The target is the transcriptional regulator BlaI from Microbacteriaceae, a member of a family of DNA-binding repressors. The sequence used may represent a single domain of the protein.

Target sequence: MTPSRNRGELEAAIMDILWASETGLTAKDVQARFSENIPAITTLITVLDRMCAKGQVSKSASGGRSFVFSATSNKVDHVTGLMKNALLSADDHMAALLHFAGTLSEDDRAFLRKAIDNS

The binder is a nanobody of 118 residues, and both chains are numbered sequentially rather than by an antibody scheme.

Starting nanobody: QVQLVESGGGLVQAGGSLRLSCVVSGSISRILGMGWYRQAPGKQRELVAAITDIGNIYYVDSVKGRFTISKDNAKKTVYLQMNSLKPEDTADYFCNLLLDDDDYRDVWGQGTQVTVSS

Here is the predicted structure of the unmutated complex.
Amino acid sequence: MTPSRNRGELEAAIMDILWASETGLTAKDVQARFSENIPAITTLITVLDRMCAKGQVSKSASGGRSFVFSATSNKVDHVTGLMKNALLSADDHMAALLHFAGTLSEDDRAFLRKAIDNS
Amino acid sequence: QVQLVESGGGLVQAGGSLRLSCVVSGSISRILGMGWYRQAPGKQRELVAAITDIGNIYYVDSVKGRFTISKDNAKKTVYLQMNSLKPEDTADYFCNLLLDDDDYRDVWGQGTQVTVSS
Repeated sequence: MTPSRNRGELEAAIMDILWASETGLTAKDVQARFSENIPAITTLITVLDRMCAKGQVSKSASGGRSFVFSATSNKVDHVTGLMKNALLSADDHMAALLHFAGTLSEDDRAFLRKAIDNS
Repeated sequence: QVQLVESGGGLVQAGGSLRLSCVVSGSISRILGMGWYRQAPGKQRELVAAITDIGNIYYVDSVKGRFTISKDNAKKTVYLQMNSLKPEDTADYFCNLLLDDDDYRDVWGQGTQVTVSS
């Protein structure tokens, strides 16, 4: 028996697979992209349905009989949401922003400065 | 600790019907999803039908319209009603379920043989 992933790891792996695809994927397509600890199709269908209910994934009918699944937002938008939630949880938003900016690469800091100046 | 016991298999003539049952026993977490798989000799195991805890149902194309998956939460049982059986449906049929625990644990049954004669 091979140990399964925890919930967060499986859901993250599914999201990475969906973000890497330019088209929606069936549960079978998603399964095919796992190289180890391959989840059962029943597991993937169940987890994808739950991710749909949470708004992370959308489900649509393809021209056939199988549903296809897509991420509801791109990876950039998803990461942006996480960053906003982390900032909103901070008691001192200015200190959090200053420390975060200090961790950025010089290139990223330069891009951020330009983006702020142009908004 | 958790066991799945399939029953209802057997020999049937083409065009006939069978109803498979899968009974879950033991102390279990909440069941998130249930499925039936089949495996013919020399073939890979394939999903036949699945039903999720939010009520969505999935079928492989070759059985759609002929097979019906259902569940009885009170009896902790999943069923597969198989109508209009064809020789191509001959296989071992396995029940699978996904438990709601920290690792999304899968449980498998030992299978029940279905043989459809022409």

The site centres on a target helix carrying I41, T42, T43, I45, T46, V47, D49 and R50. It also takes in the preceding loop at A40, strand residues K59, R65 and F67, and the N-terminal stretch from S4 to E11. Nothing here has been tested at the bench: the structures and all changes in binding come from computation. Each round mutates the best nanobody so far, called the template, and is compared with it.

The first round makes Y58→V in CDR2, where the tyrosine lies against the target's I45 and F67 and hydrogen-bonds to its D49. The variant is a poorer predicted binder and cannot be placed reliably on the target. Valine is probably too short to cover the surface reached by the ring.

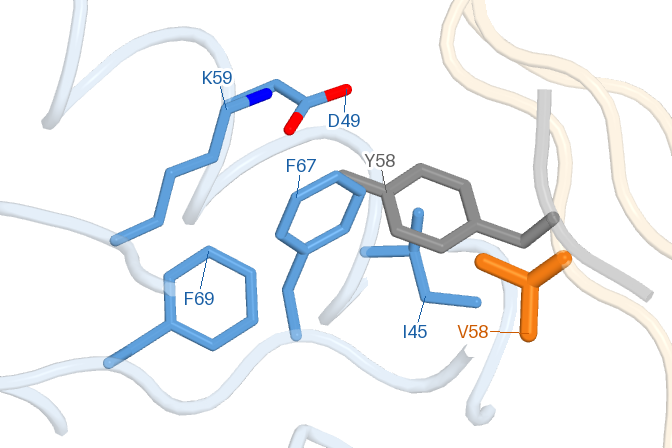
Y58→V near target I45, D49 and F67, with the old side chain gray, the new one orange and target residues blue. Dashes in these pictures mark polar contacts in a single prediction; the text goes by what most predictions agree on, which may be fewer bonds.

Next comes G35→M, at a CDR1 glycine that only grazes the target's T42. Predicted binding is reduced, and no dependable complex emerges. A long side chain may simply not fit so close to the target helix.

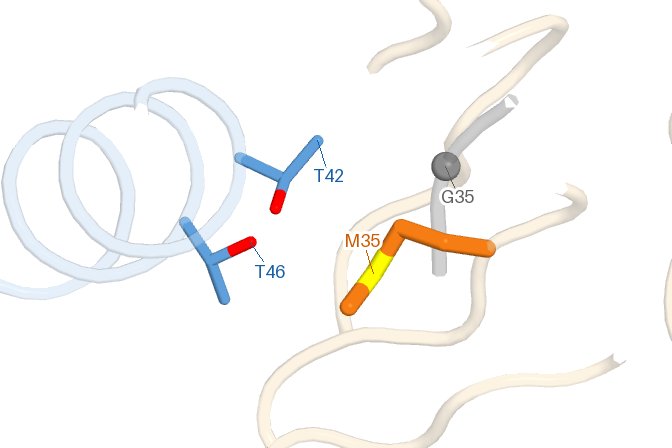
G35→M beside target T42 and T46.

L32→K replaces a CDR1 leucine that rests against the target's R50. This design ranks worse, with its binding mode unresolved. Lysine would put a positive charge beside an arginine that already has the binder's R30 nearby, so repulsion is a plausible cause.

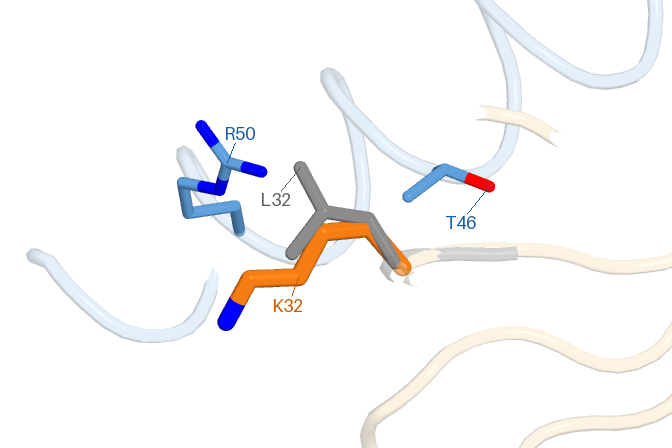
L32→K with target T46 and R50.

Y58→I again exchanges the tyrosine that touches target I45, F67 and D49. The modelled interaction gets weaker, and the nanobody's placement is uncertain. Since isoleucine fares like valine, hydrophobicity alone seems no substitute for the reach and flat face of the ring.

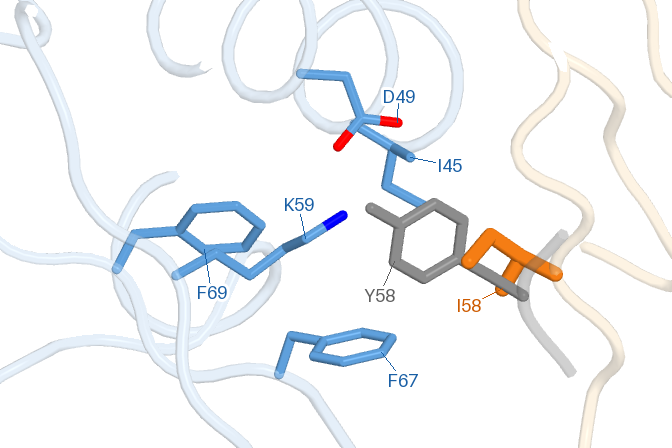
Y58→I facing target I45, D49 and F67.

In CDR3, D106→E lengthens an aspartate that hydrogen-bonds to the target's T43. Predicted binding is improved, and this variant becomes the template. Glutamate keeps that bond, adds one to the backbone of target A40 and lies against both residues, while the binder's D103 gains contact with target N6. The extra methylene probably lets the carboxylate reach the start of the helix, where exposed backbone amides generally welcome a negative charge.

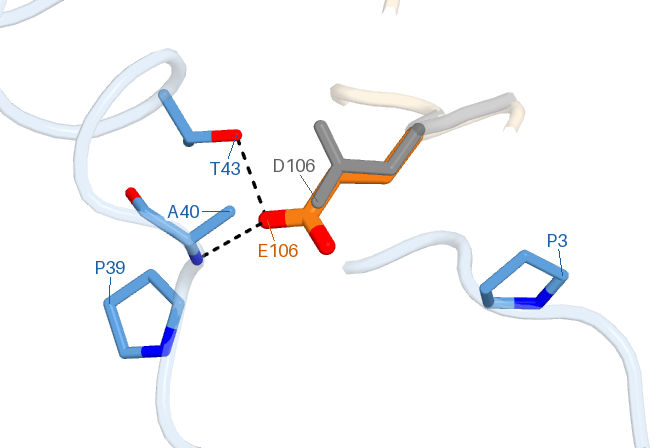
D106→E next to target P39, A40 and T43.

L98→P alters a CDR3 leucine in contact with the target's T43 and T46. The result ranks worse and is set aside. Proline still touches both threonines, and the binder's T52 gains contact with target I45, but its D103 leaves target N6. These small shifts do not clearly explain the outcome, although proline may constrain the loop unfavorably.

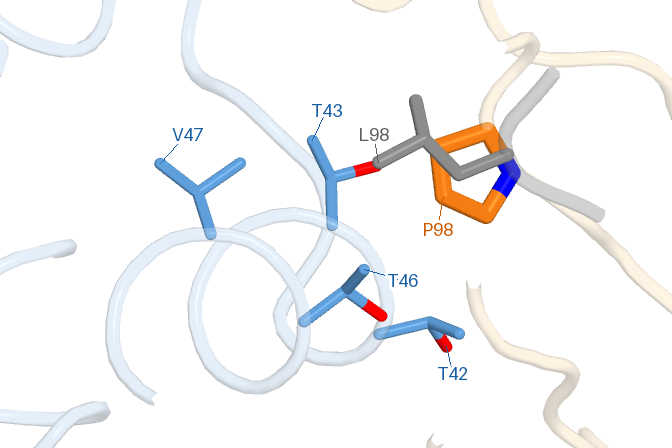
L98→P against target T42, T43, T46 and V47.

The following round combines T52→N + D53→E + D100→G + E106→Q. In the template, T52 touches target T46 and hydrogen-bonds to D49, D53 and D100 form salt bridges with target R50 and R7 respectively, and E106 binds target A40 and T43. The combination is a much poorer predicted binder, without a credible docked arrangement. Removing two acidic groups could matter, but no single mutation can be blamed.

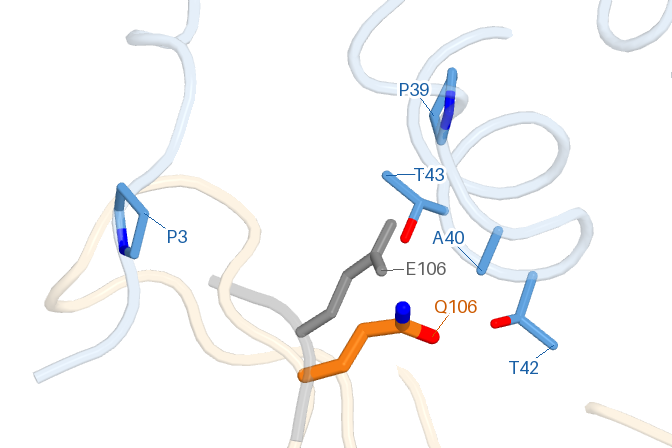
E106→Q near target A40, T42 and T43.

E106→S changes only the glutamate that bonds to target A40 and T43. Predicted binding is sharply reduced, and the complex is no longer well defined. Serine can hydrogen-bond, but it presumably lacks the length and charge needed here.

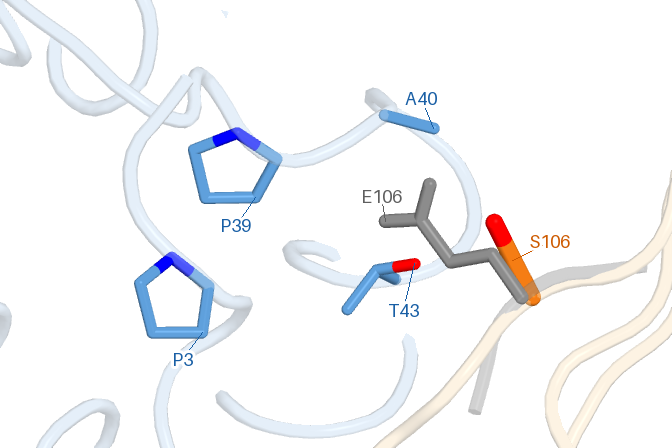
E106→S with target P39, A40 and T43.

E106→I puts a hydrocarbon side chain at the same contact with target A40 and T43. It ranks far worse, again with no trustworthy placement. Isoleucine offers bulk but cannot accept hydrogen bonds. Taken with serine, it suggests that the carboxylate shared by aspartate and glutamate is what this position needs.

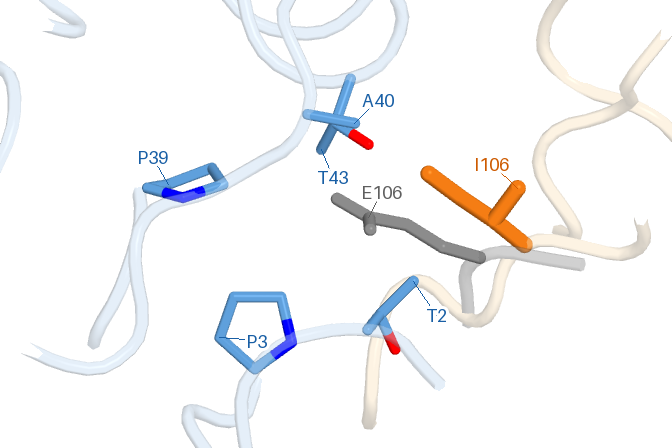
E106→I with target P39, A40 and T43.

Y58→R replaces a tyrosine that, in this template, touches target I45, D49 and F67 and hydrogen-bonds to D49 and K59. The mutation is expected to reduce affinity. Arginine retains only the I45 contact and forms no salt bridge with D49, and the binder's T52, I54 and N56 also lose interactions with that aspartate. Gains elsewhere, including a salt bridge from binder D61 to target R65, evidently do not compensate. The ring may help to seat all of CDR2.

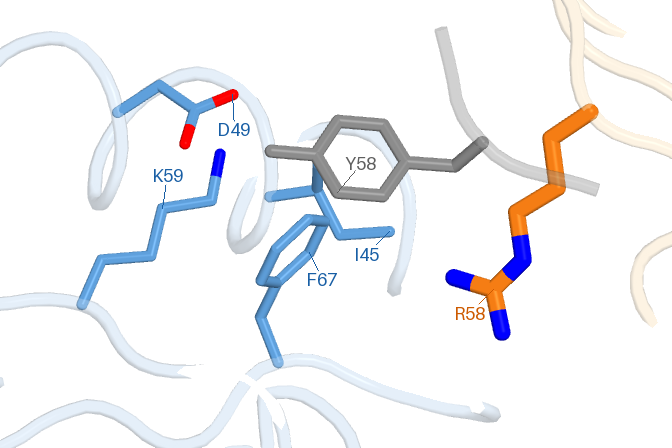
Y58→R among target I45, D49, K59 and F67.

R105→K swaps a CDR3 arginine that just brushes the target's S4. Predicted binding is essentially unchanged, and the template keeps arginine. Lysine makes no persistent contact with the target, as fits a peripheral position where either basic residue will serve.

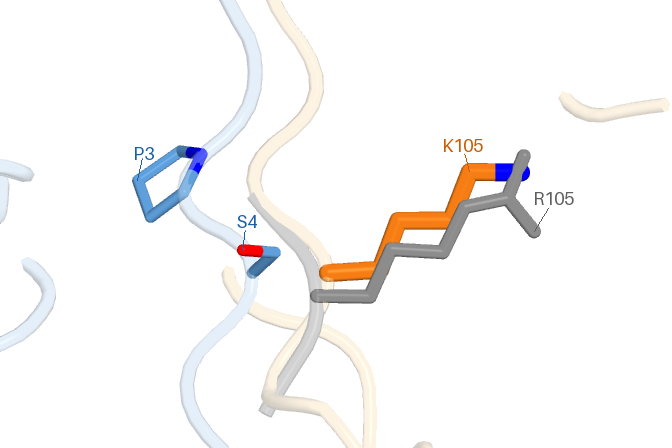
R105→K near target P3 and S4.

N96→F replaces an asparagine at the base of CDR3 that hydrogen-bonds to the target's T42. The modelled interaction gets stronger, and the mutation is carried forward. Phenylalanine gives up the bond and instead lies against target A40 and T42. Covering the methyl groups of these small residues is apparently worth more than the polar contact.

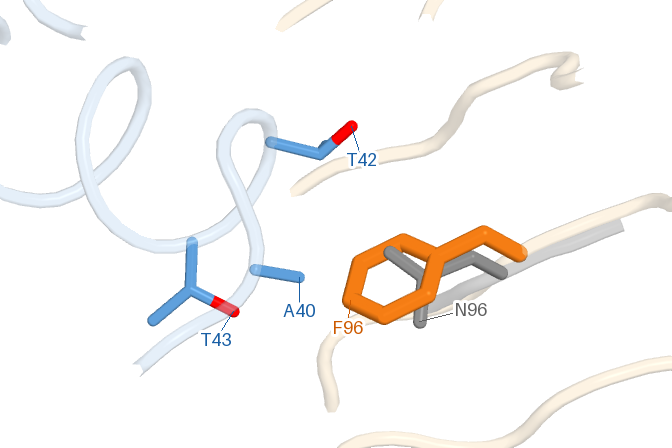
N96→F beside target A40, T42 and T43.

The next variant carries T52→R + F96→Q + D100→Y + E106→N. Beforehand, T52 touches target I45 and T46 and bonds to D49, F96 covers target A40 and T42, D100 pairs with target R7, and E106 bonds to target A40 and T43. This design ranks far worse and yields no reliable complex. Crowding at position 52, lost nonpolar contact and the removal of two acids are all possible causes that this round cannot separate.

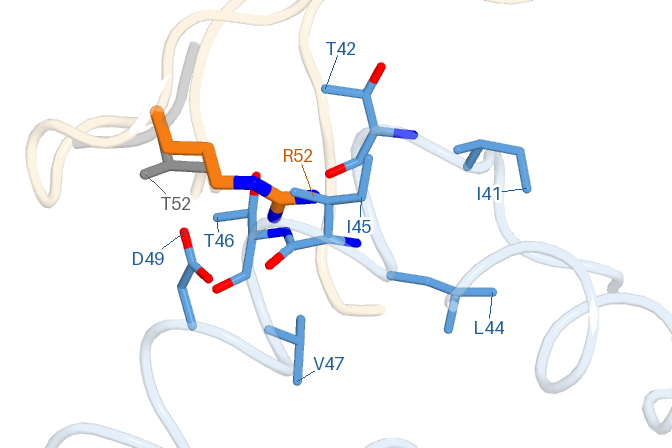
T52→R, with the variant laid onto the earlier design's pose, near target I45, T46 and D49.

I54→L + N56→S + F96→I + L98→I spans CDR2 and CDR3. The outgoing I54 touches target D49 and R50, N56 lies against and bonds to target D49, F96 contacts target A40 and T42, and L98 meets target T43 and T46. The variant is a better predicted binder and becomes the template. L54 keeps the same partners and S56 preserves the hydrogen bond. I96 touches only T42, while I98 extends across T42, T43 and T46. The binder's T52 trades contact with target T46 for closer contact with D49, and its Y58 loses the hydrogen bond to D49, which suggests that bond is dispensable. A snugger fit over the threonines may explain the gain, though no mutation is tested alone.

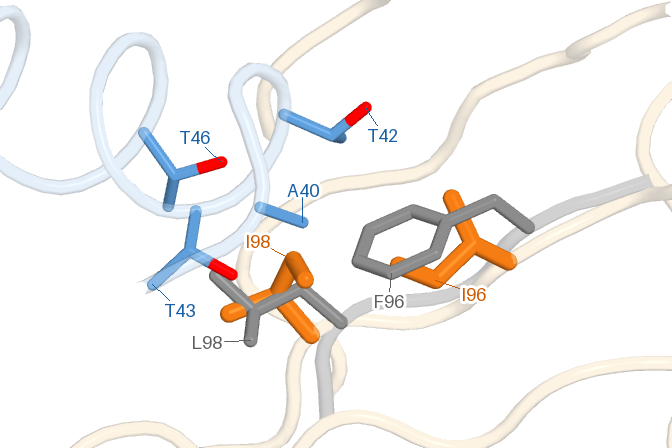
L98→I and F96→I over target A40, T42, T43 and T46.

G33→T adds a side chain to a CDR1 glycine in faint contact with the target's T46. Predicted binding is reduced, so glycine stays. The threonine does hydrogen-bond to T46, and the binder gains contacts through L32 with target T46 and through D101 and Y104 with target R7. However, framework Y37 loses its bonds to the backbone of target I41 and T42, and framework D61 loses its salt bridge to target R65. The added bulk may shift the nanobody enough to loosen its framework contacts.

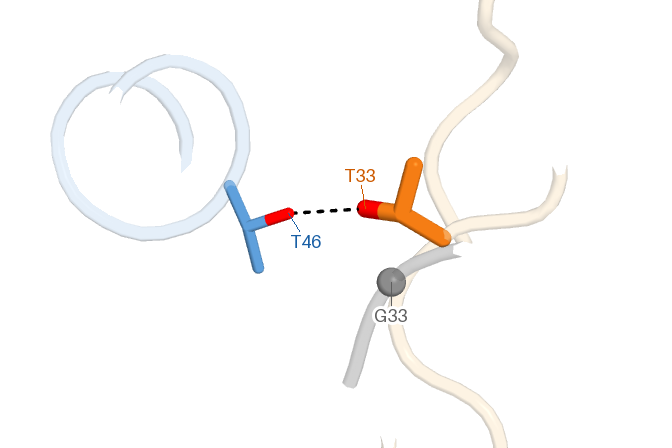
G33→T beside target T46.

Another round introduces Y58→W + I98→R + D103→N + Y104→P. In the template, Y58 meets target I45 and F67, and I98 covers the target's threonines. D103 touches target R5 and N6 and bonds to the backbone of L10, while Y104 lies against target L10 and V47 and bonds to E11. The modelled interaction gets much weaker, and the binding mode is undetermined. Arginine in a close-fitting spot or proline in place of a large ring could each be disruptive, so tryptophan cannot be judged separately.

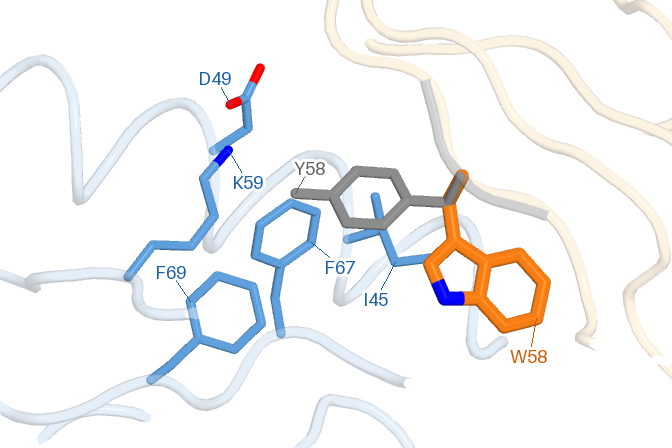
Y58→W, with the variant laid onto the earlier design's pose, near target I45, D49 and F67.

R30→W + D53→Y + S56→R + I98→Q changes all three CDRs. R30 sits near the like-charged target R50, D53 forms a salt bridge with that arginine, S56 bonds to target D49, and I98 contacts target T42, T43 and T46. The set is expected to reduce affinity greatly, and no convincing complex is obtained. Any relief of repulsion is perhaps outweighed by the lost salt bridge and poorer fit, but the individual effects are unknown.

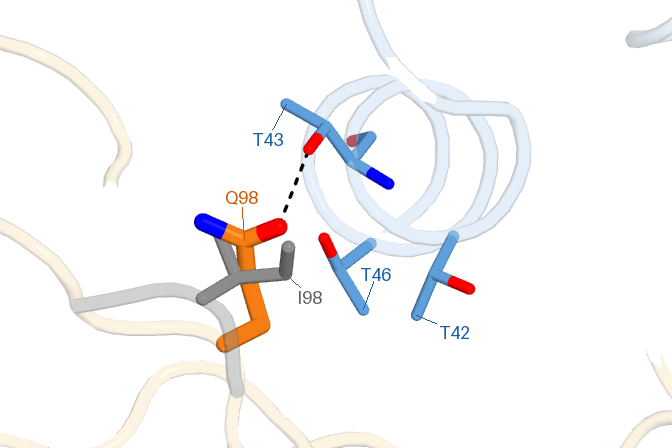
I98→Q over target T42, T43 and T46.

The best design overall is the template carrying I54→L + N56→S + N96→I + L98→I + D106→E relative to the start. It ranks far better than the starting nanobody, although its interface is predicted with only moderate confidence.

Final nanobody: QVQLVESGGGLVQAGGSLRLSCVVSGSISRILGMGWYRQAPGKQRELVAAITDLGSIYYVDSVKGRFTISKDNAKKTVYLQMNSLKPEDTADYFCILILDDDDYREVWGQGTQVTVSS

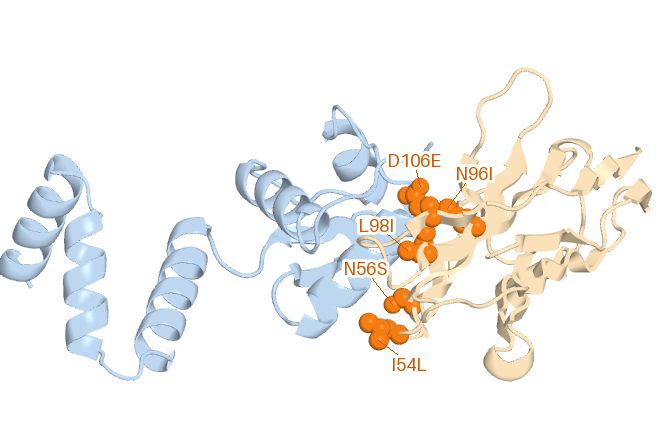
The final complex, with the target pale blue, the binder pale orange and the side chains that differ from the start as orange spheres.

For this target, the predictions favor an acid at binder position 106, preferably glutamate, reaching target A40 and T43, and tyrosine at 58 against target I45 and F67. They favor nonpolar side chains at 96 and 98 over the target's T42, T43 and T46, with isoleucine at both in the best design. Other binder contacts persist without having been tested singly: T52 and a polar residue at 56 bond to target D49, D53 and D100 pair with target R50 and R7, Y104 meets target L10, E11 and V47, and framework Y37 and D61 hold target T42 and R65.

The predictions argue against enlarging the binder's G33 or G35, placing lysine at 32 near target R50, putting proline at 98, exchanging Y58 for an aliphatic or basic residue, and removing the acid at 106. A new hydrogen bond appears worthwhile only when the rest of the interface stays seated.